Mutating a minibinder against a Streptomyces transcriptional regulator

The surface covered by this binder was a patch of helix, strand and loop on a transcriptional regulator from an unclassified Streptomyces, where hydrophobic side chains lay beside several acidic ones. Every structure and binding effect described here was computed, not measured.

Target sequence: MNATLASLDAPLRVLRIFAAEFPHLPAPCVRVTTIWPDRLELAFHDDLAAFESWREALDIAPESVSHDVQNGGRTHRLETEVDHAGARLKLVGYTRIPTVDDARSWVGAAS

Starting binder, 67 residues: MSEFEFELLYIKLIKENDSKYMKVLIKLFLILLKLLKKTKDPEERKKLEKKIESLEKVIIRWYKKRQ

Predicted complex (target, then binder):
Amino acid sequence: MNATLASLDAPLRVLRIFAAEFPHLPAPCVRVTTIWPDRLELAFHDDLAAFESWREALDIAPESVSHDVQNGGRTHRLETEVDHAGARLKLVGYTRIPTVDDARSWVGAAS
Amino acid sequence: MSEFEFELLYIKLIKENDSKYMKVLIKLFLILLKLLKKTKDPEERKKLEKKIESLEKVIIRWYKKRQ
């Protein structure tokens, strides 16, 4: 069954509301997809401060934020998901960090 | 700030903070600080400094709100 454009109404409507109410916040990477047609995803890459600014503005509980490590320990992902105005809102922040072992192995930079 | 001063700050912030979310941000902040001390390339140092500064502001703001 193929979703029609109408099935994406809720995330698109919520995005327009955010654009009107939060023009000062850092711009997210926005994702809307037919796989989860109710979902509005706001993604932040290497900018966890932007993630936090949006969490705070939307009054999302910090306790709802989950954390996992991907890509062999080199990528940290923070995410939270809430119902908002008829859409399923997902905030996700990624930051790429060398592992602690990689940082301790950075001996050759001096030579 | 010296590495010793950063480690003492980390211990204090972790002990005083119940938030699992903020503990993650503090841990990431300190990992980046240690990496910056070992990074020589000026361009890579600038990238790290921006990430560190951004996280520092978030942590300081959060800590002040708990006062």

The binder's second helix supplied mostly hydrophobic contacts, while its third formed salt bridges with target D46 and E56. Each mutant was made from, and compared with, the best design so far, called the reference. All mutations were in the binder.

The first mutant combined K to E at position 38, in helix 2, with K to R at position 51, in helix 3. K38 had no lasting target contact, whereas K51 formed a salt bridge with target D46 and a hydrogen bond to the backbone of target R96. Predicted engagement with the target intensified. R51 kept those interactions and added a hydrogen bond to target T95, while E38 stayed clear. The added bond may explain the gain, although neither mutation was tested alone. Both were carried forward.

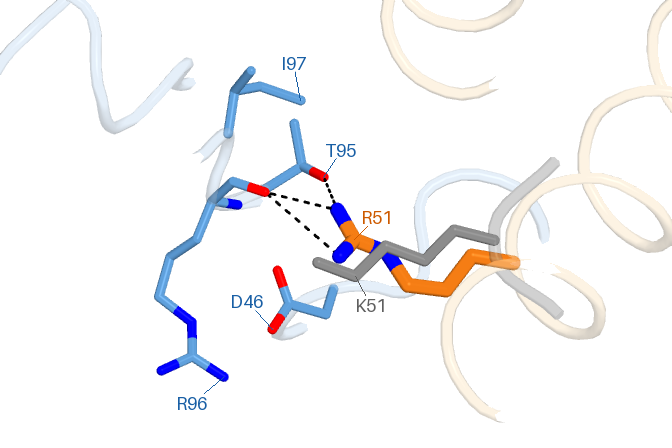
K to R at position 51, with the old side chain gray, the new one orange, and target D46, T95, R96 and I97 blue. These views use one predicted model apiece and draw its polar contacts as dashes; the text follows the consensus of the predictions, so the two can differ.

Next came Y to N at position 21 with E to D at position 38. Y21, in helix 2, lay against target F51, E52, R55, P62 and V65 and hydrogen-bonded to E52; E38 had no partner. This binder was predicted to grip far worse, and no reliable pose emerged. Replacing a broad aromatic ring with a small polar group was the likelier cause.

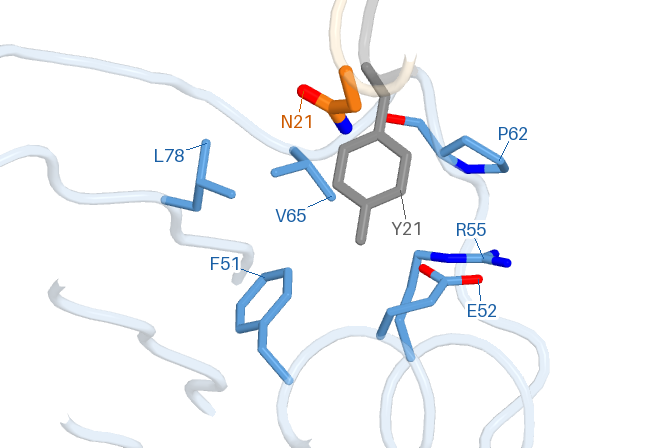
Y to N at position 21, overlaid on the reference pose, with target F51, E52, R55, P62, V65 and L78.

K to L at position 27 and K to A at position 47 replaced lysines in helices 2 and 3, neither in steady touch with the target. The result for computed binding was a loss relative to the reference. The new side chains also stayed off the target, so contacts did not explain it.

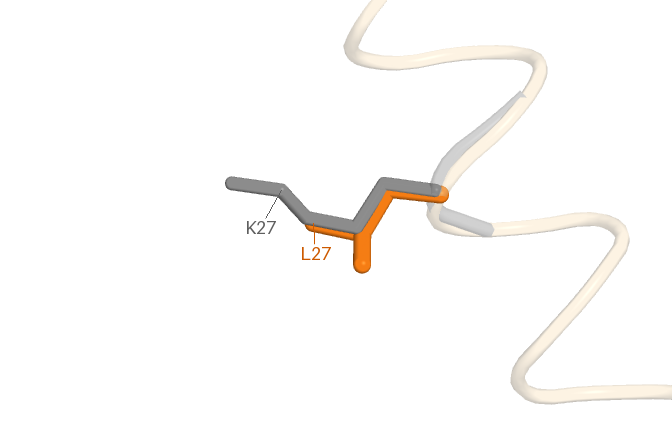
K to L at position 27, with no target residue near enough to draw.

L to V at position 25 and L to M at position 28 altered helix 2, where L25 met target L48, and L28 met target H76 and T95. In the prediction, the pair seemed to do little. Both replacements kept those partners, but the binder shifted. Among other changes, its Y21 traded target R55 for L78, and its R51 lost the bond to target T95 and approached the like-charged R96. Gains and losses may have cancelled, and the reference stood.

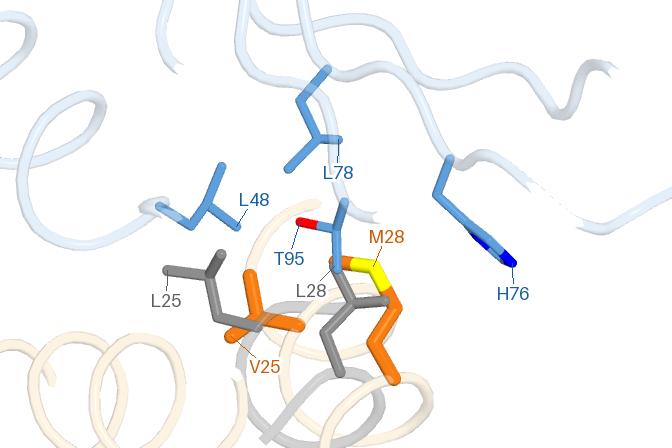
L to V at position 25 and L to M at position 28, with target L48, H76, L78 and T95.

L to W at position 28 was paired with L to V at position 32, one turn along helix 2. The old leucines touched target H76 and T95, and target I97, respectively. In predicted binding, the advantage went to the reference by a wide margin. The mutant could not be placed with confidence. Tryptophan may have been too bulky, valine too short, or both.

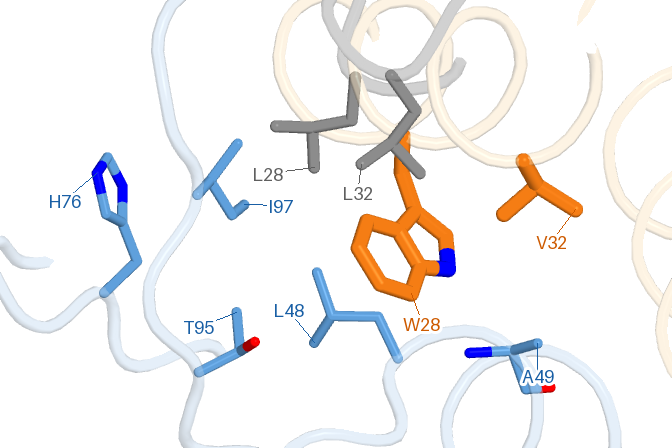
L to W at position 28 and L to V at position 32, with target L48, A49, H76, T95 and I97.

L to I at position 48 and K to E at position 50 changed helix 3 residues that had no consistent target partner. When they were introduced, the modelled complex was weaker. Neither new residue gained a partner, leaving the loss unexplained by contacts.

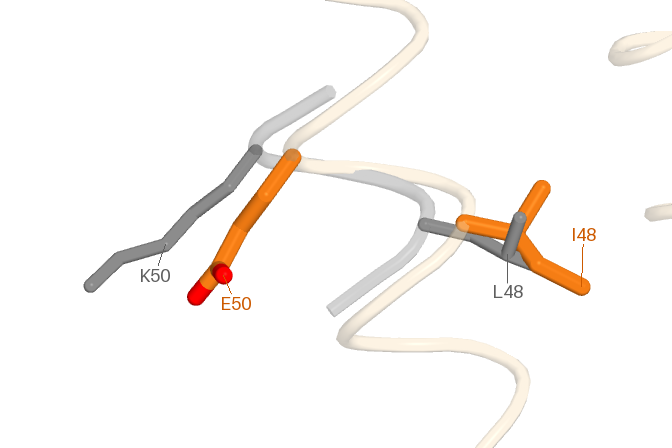
L to I at position 48 and K to E at position 50, with no target residue close enough to show.

V to I at position 58 enlarged a helix 3 side chain that rested on target A49 and E52. Predicted engagement faded sharply. I58 kept the same neighbours. Elsewhere, binder R51 lost its packing against target D46, while binder D41 and L55 reached target W106 and L48, respectively. The extra carbon may have disturbed a close fit.

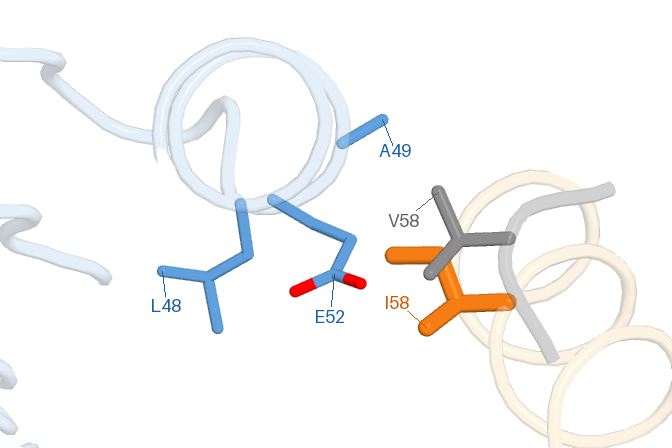
V to I at position 58, with target L48, A49 and E52.

R to Y at position 51 removed the arginine that paired with target D46 and hydrogen-bonded to target T95 and the R96 backbone. With tyrosine, the binder was predicted to grip better. Y51 gave up the salt bridge and backbone bond but kept the bond to T95, and it lay against target D46, D47, L48 and T95. Binder Y21 and V24 also reached target L78. Broader packing with a retained hydrogen bond apparently outweighed the lost charge pair. This mutant became the reference.

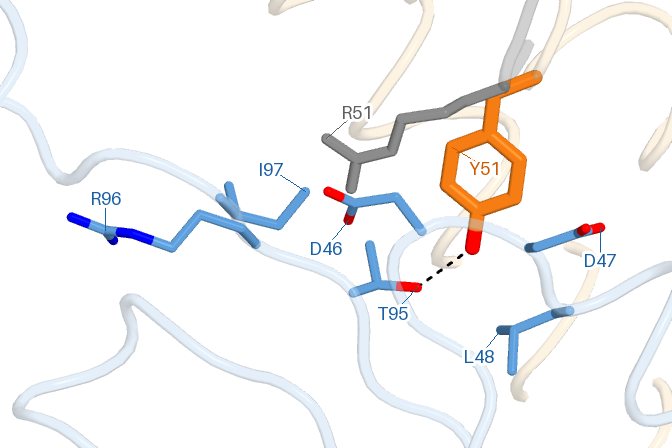
R to Y at position 51, with target D46, D47, L48, T95, R96 and I97.

V to I at position 58 was then tried on this new reference, where valine still touched target A49 and E52. The result was a loss in computed binding. No contacts changed this time, so they offered no explanation, but losses in two backgrounds suggested little room for a larger side chain.

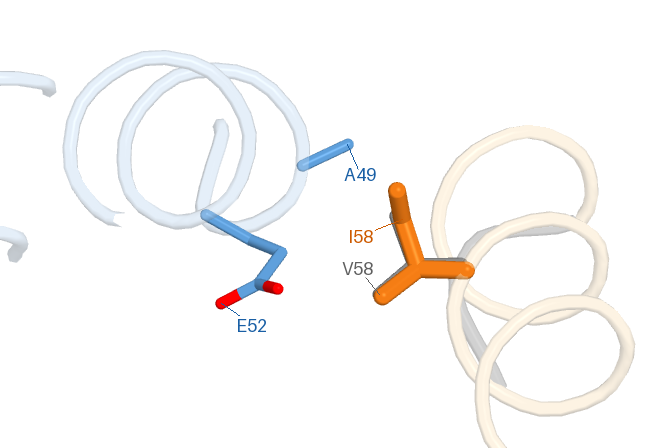
V to I at position 58, with target A49 and E52.

L to N at position 32 put a polar amide where leucine had leaned on target I97. The mutation seemed to hurt predicted binding badly. N32 made no lasting contact, binder V24 lost target L78, and binder Y51 lost packing against target L48 and T95, although binder L28 gained T95. Target I97 probably needed a hydrophobic partner here to keep the helices seated.

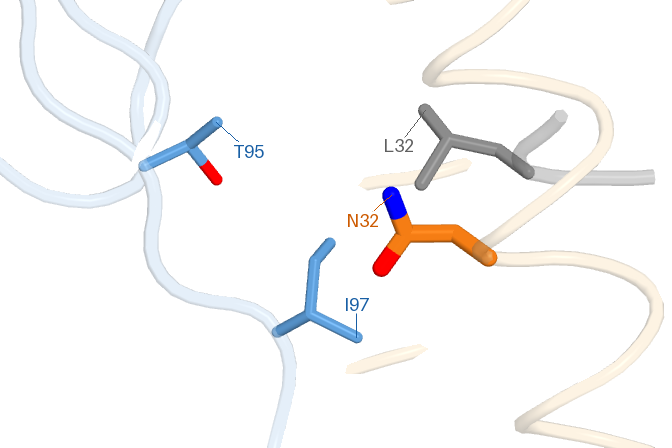
L to N at position 32, with target T95 and I97.

K to L at position 27 was next made alone, again replacing a lysine with no steady target contact. The computed comparison strongly favored the reference. The binder moved, its L27, Y10 and L30 met target W106, and its Y51 lost target L48. The added hydrophobic surface may have encouraged a different fit at the expense of the main one.

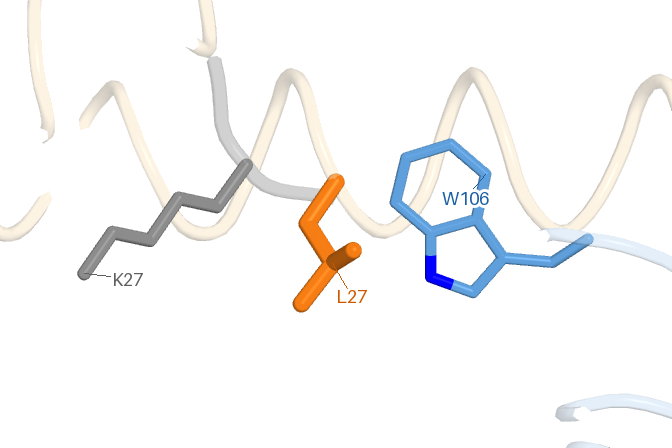
K to L at position 27, with target W106.

E to V at position 44 came with Y to R at position 51, both in helix 3. E44 had no regular partner, while Y51 covered target D46, D47, L48 and T95. With both introduced, the modelled complex was much weaker. In a shifted pose, V44 touched target W106, R51 resumed its earlier interactions, and binder Y21 and V24 lost target L78. Arginine had already fared worse than tyrosine, so the reversal probably contributed, but valine's share could not be separated.

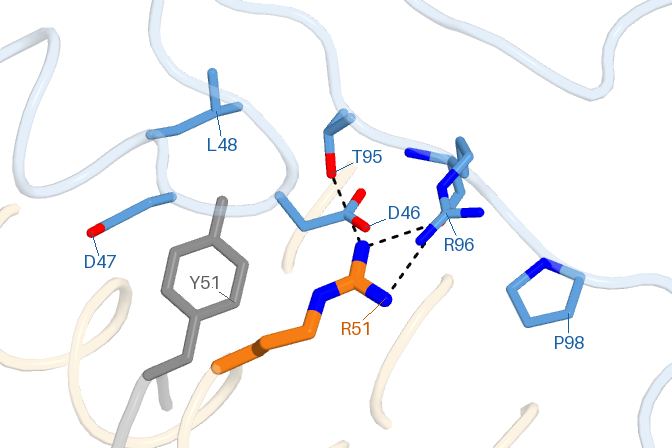
Y to R at position 51, with target D46, D47, L48, T95, R96 and P98.

Y to M at position 51 exchanged that same ring, and its hydrogen bond to target T95, for a flexible nonpolar chain. Expected engagement fell steeply. M51 touched only target D46, the binder shifted, and its Y21 lost target L78. Hydrophobic character alone appeared insufficient at this position.

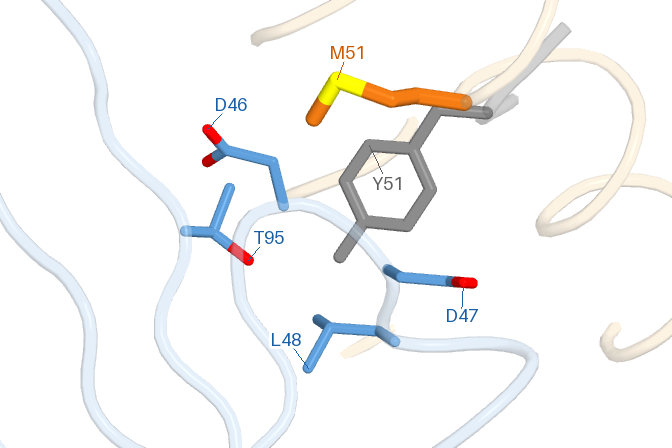
Y to M at position 51, with target D46, D47, L48 and T95.

I to V at position 31 trimmed one carbon from a helix 2 residue lying against target I97. This binder was predicted to grip far worse. V31 still reached I97, but the pose changed and binder V24 lost target L78. The longer isoleucine may have held the helix at a more favorable spacing.

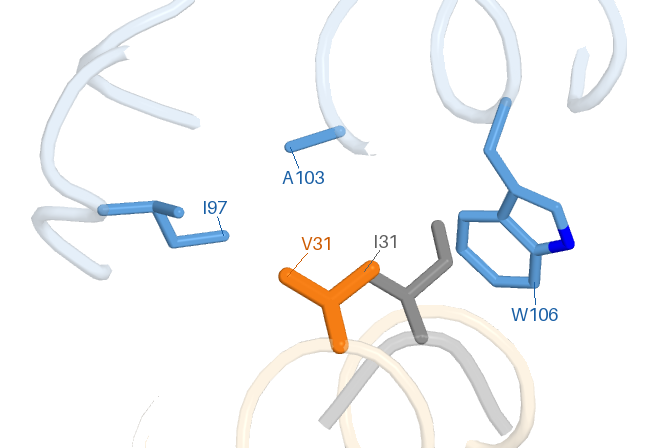
I to V at position 31, with target I97, A103 and W106.

Y to W at position 21 enlarged the ring that sat among target F51, E52, R55, P62, V65 and L78, and removed the hydroxyl available to E52. Computed binding showed a large loss against the reference. There was no trustworthy pose to inspect, but the site plausibly required tyrosine's particular size and polarity.

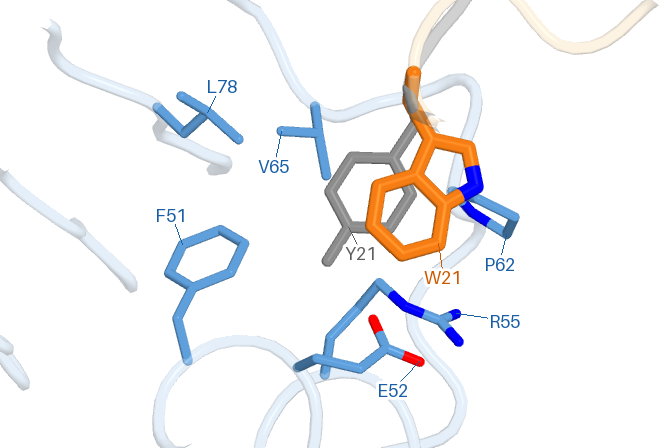
Y to W at position 21, overlaid on the reference pose, with target F51, E52, R55, P62, V65 and L78.

L to I at position 28 moved the branch point of a side chain that, in this reference, touched target H76. The mutation seemed to leave predicted binding about the same. I28 kept H76 and added target L48 and T95, a reminder that extra contacts need not bring a gain. The position appeared to tolerate similarly sized hydrophobic residues, and leucine was retained.

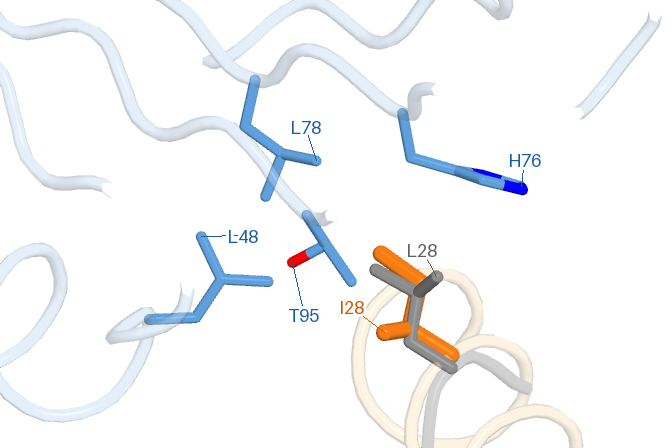
L to I at position 28, with target L48, H76, L78 and T95.

Y to I at position 21 removed the ring that bonded to target E52 and spanned the patch around target F51 and P62. In modelled binding, the reference held a large advantage. I21 reached only target P62 and V65. The binder shifted, its Y51 lost packing against target L48 and T95, and its W62 left target P62. The smaller side chain probably underfilled a site that positioned the rest of the interface.

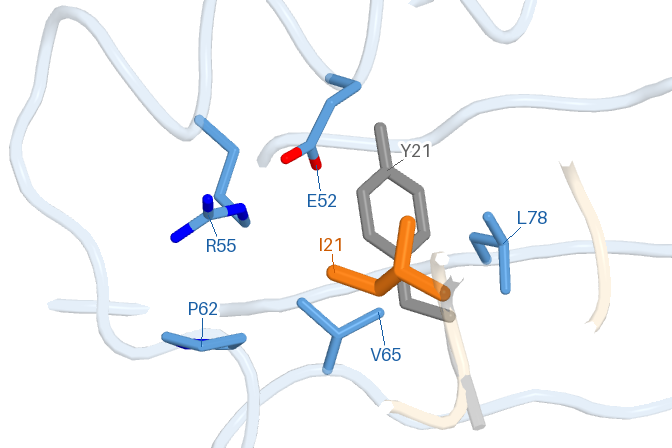
Y to I at position 21, with the old binder overlaid on the new pose beside target E52, R55, P62, V65 and L78.

Y to F at position 51 removed only the hydroxyl from the residue that covered target D46, D47, L48 and T95 and hydrogen-bonded to T95. When it was introduced, the predicted complex was far weaker. The phenylalanine kept all those neighbours but lacked the hydrogen bond, and binder Y21 and V24 lost target L78. This was the clearest sign that the hydroxyl mattered, probably by fixing the ring against T95.

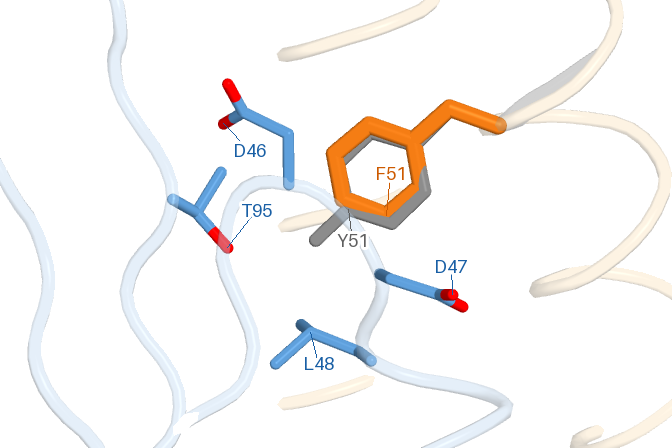
Y to F at position 51, with target D46, D47, L48 and T95.

The best design overall was the eighth mutant, which differed from the start by K to E at position 38 and K to Y at position 51. Its predicted binding was far better than that of the starting design, and its interface was modelled with confidence.

Final sequence: MSEFEFELLYIKLIKENDSKYMKVLIKLFLILLKLLKETKDPEERKKLEKYIESLEKVIIRWYKKRQ

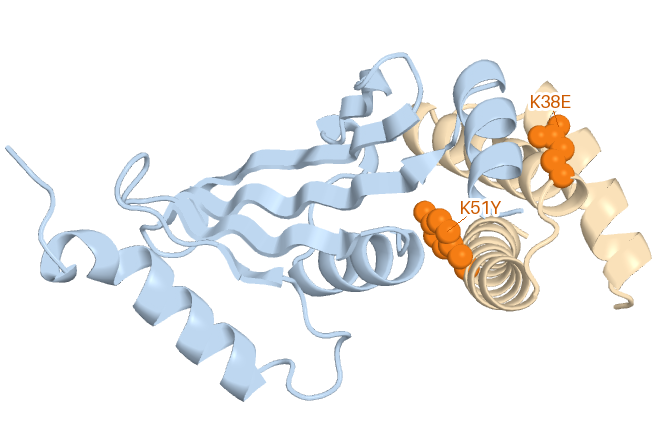
The final complex, with the target pale blue, the binder pale orange, and the changed side chains E38 and Y51 as orange spheres.

The predictions favored a binder anchored by two tyrosines, each combining ring packing with a hydrogen bond: Y21 to target E52, and Y51 to target T95. Along helix 2 they favored hydrophobic side chains, especially I31 and L32 against target I97, with V24, L25, L28 and L35 completing that face. Position 28 accepted isoleucine, or methionine alongside valine at 25. On helix 3, valine suited position 58 better than isoleucine. Binder W62 against target P62, and the salt bridges from binder R61 and K65 to target E56, were present in the final design but never tested by mutation. The predictions argued against replacing either tyrosine, shortening I31, making position 32 polar, enlarging V58, or putting leucine at position 27 beside the interface.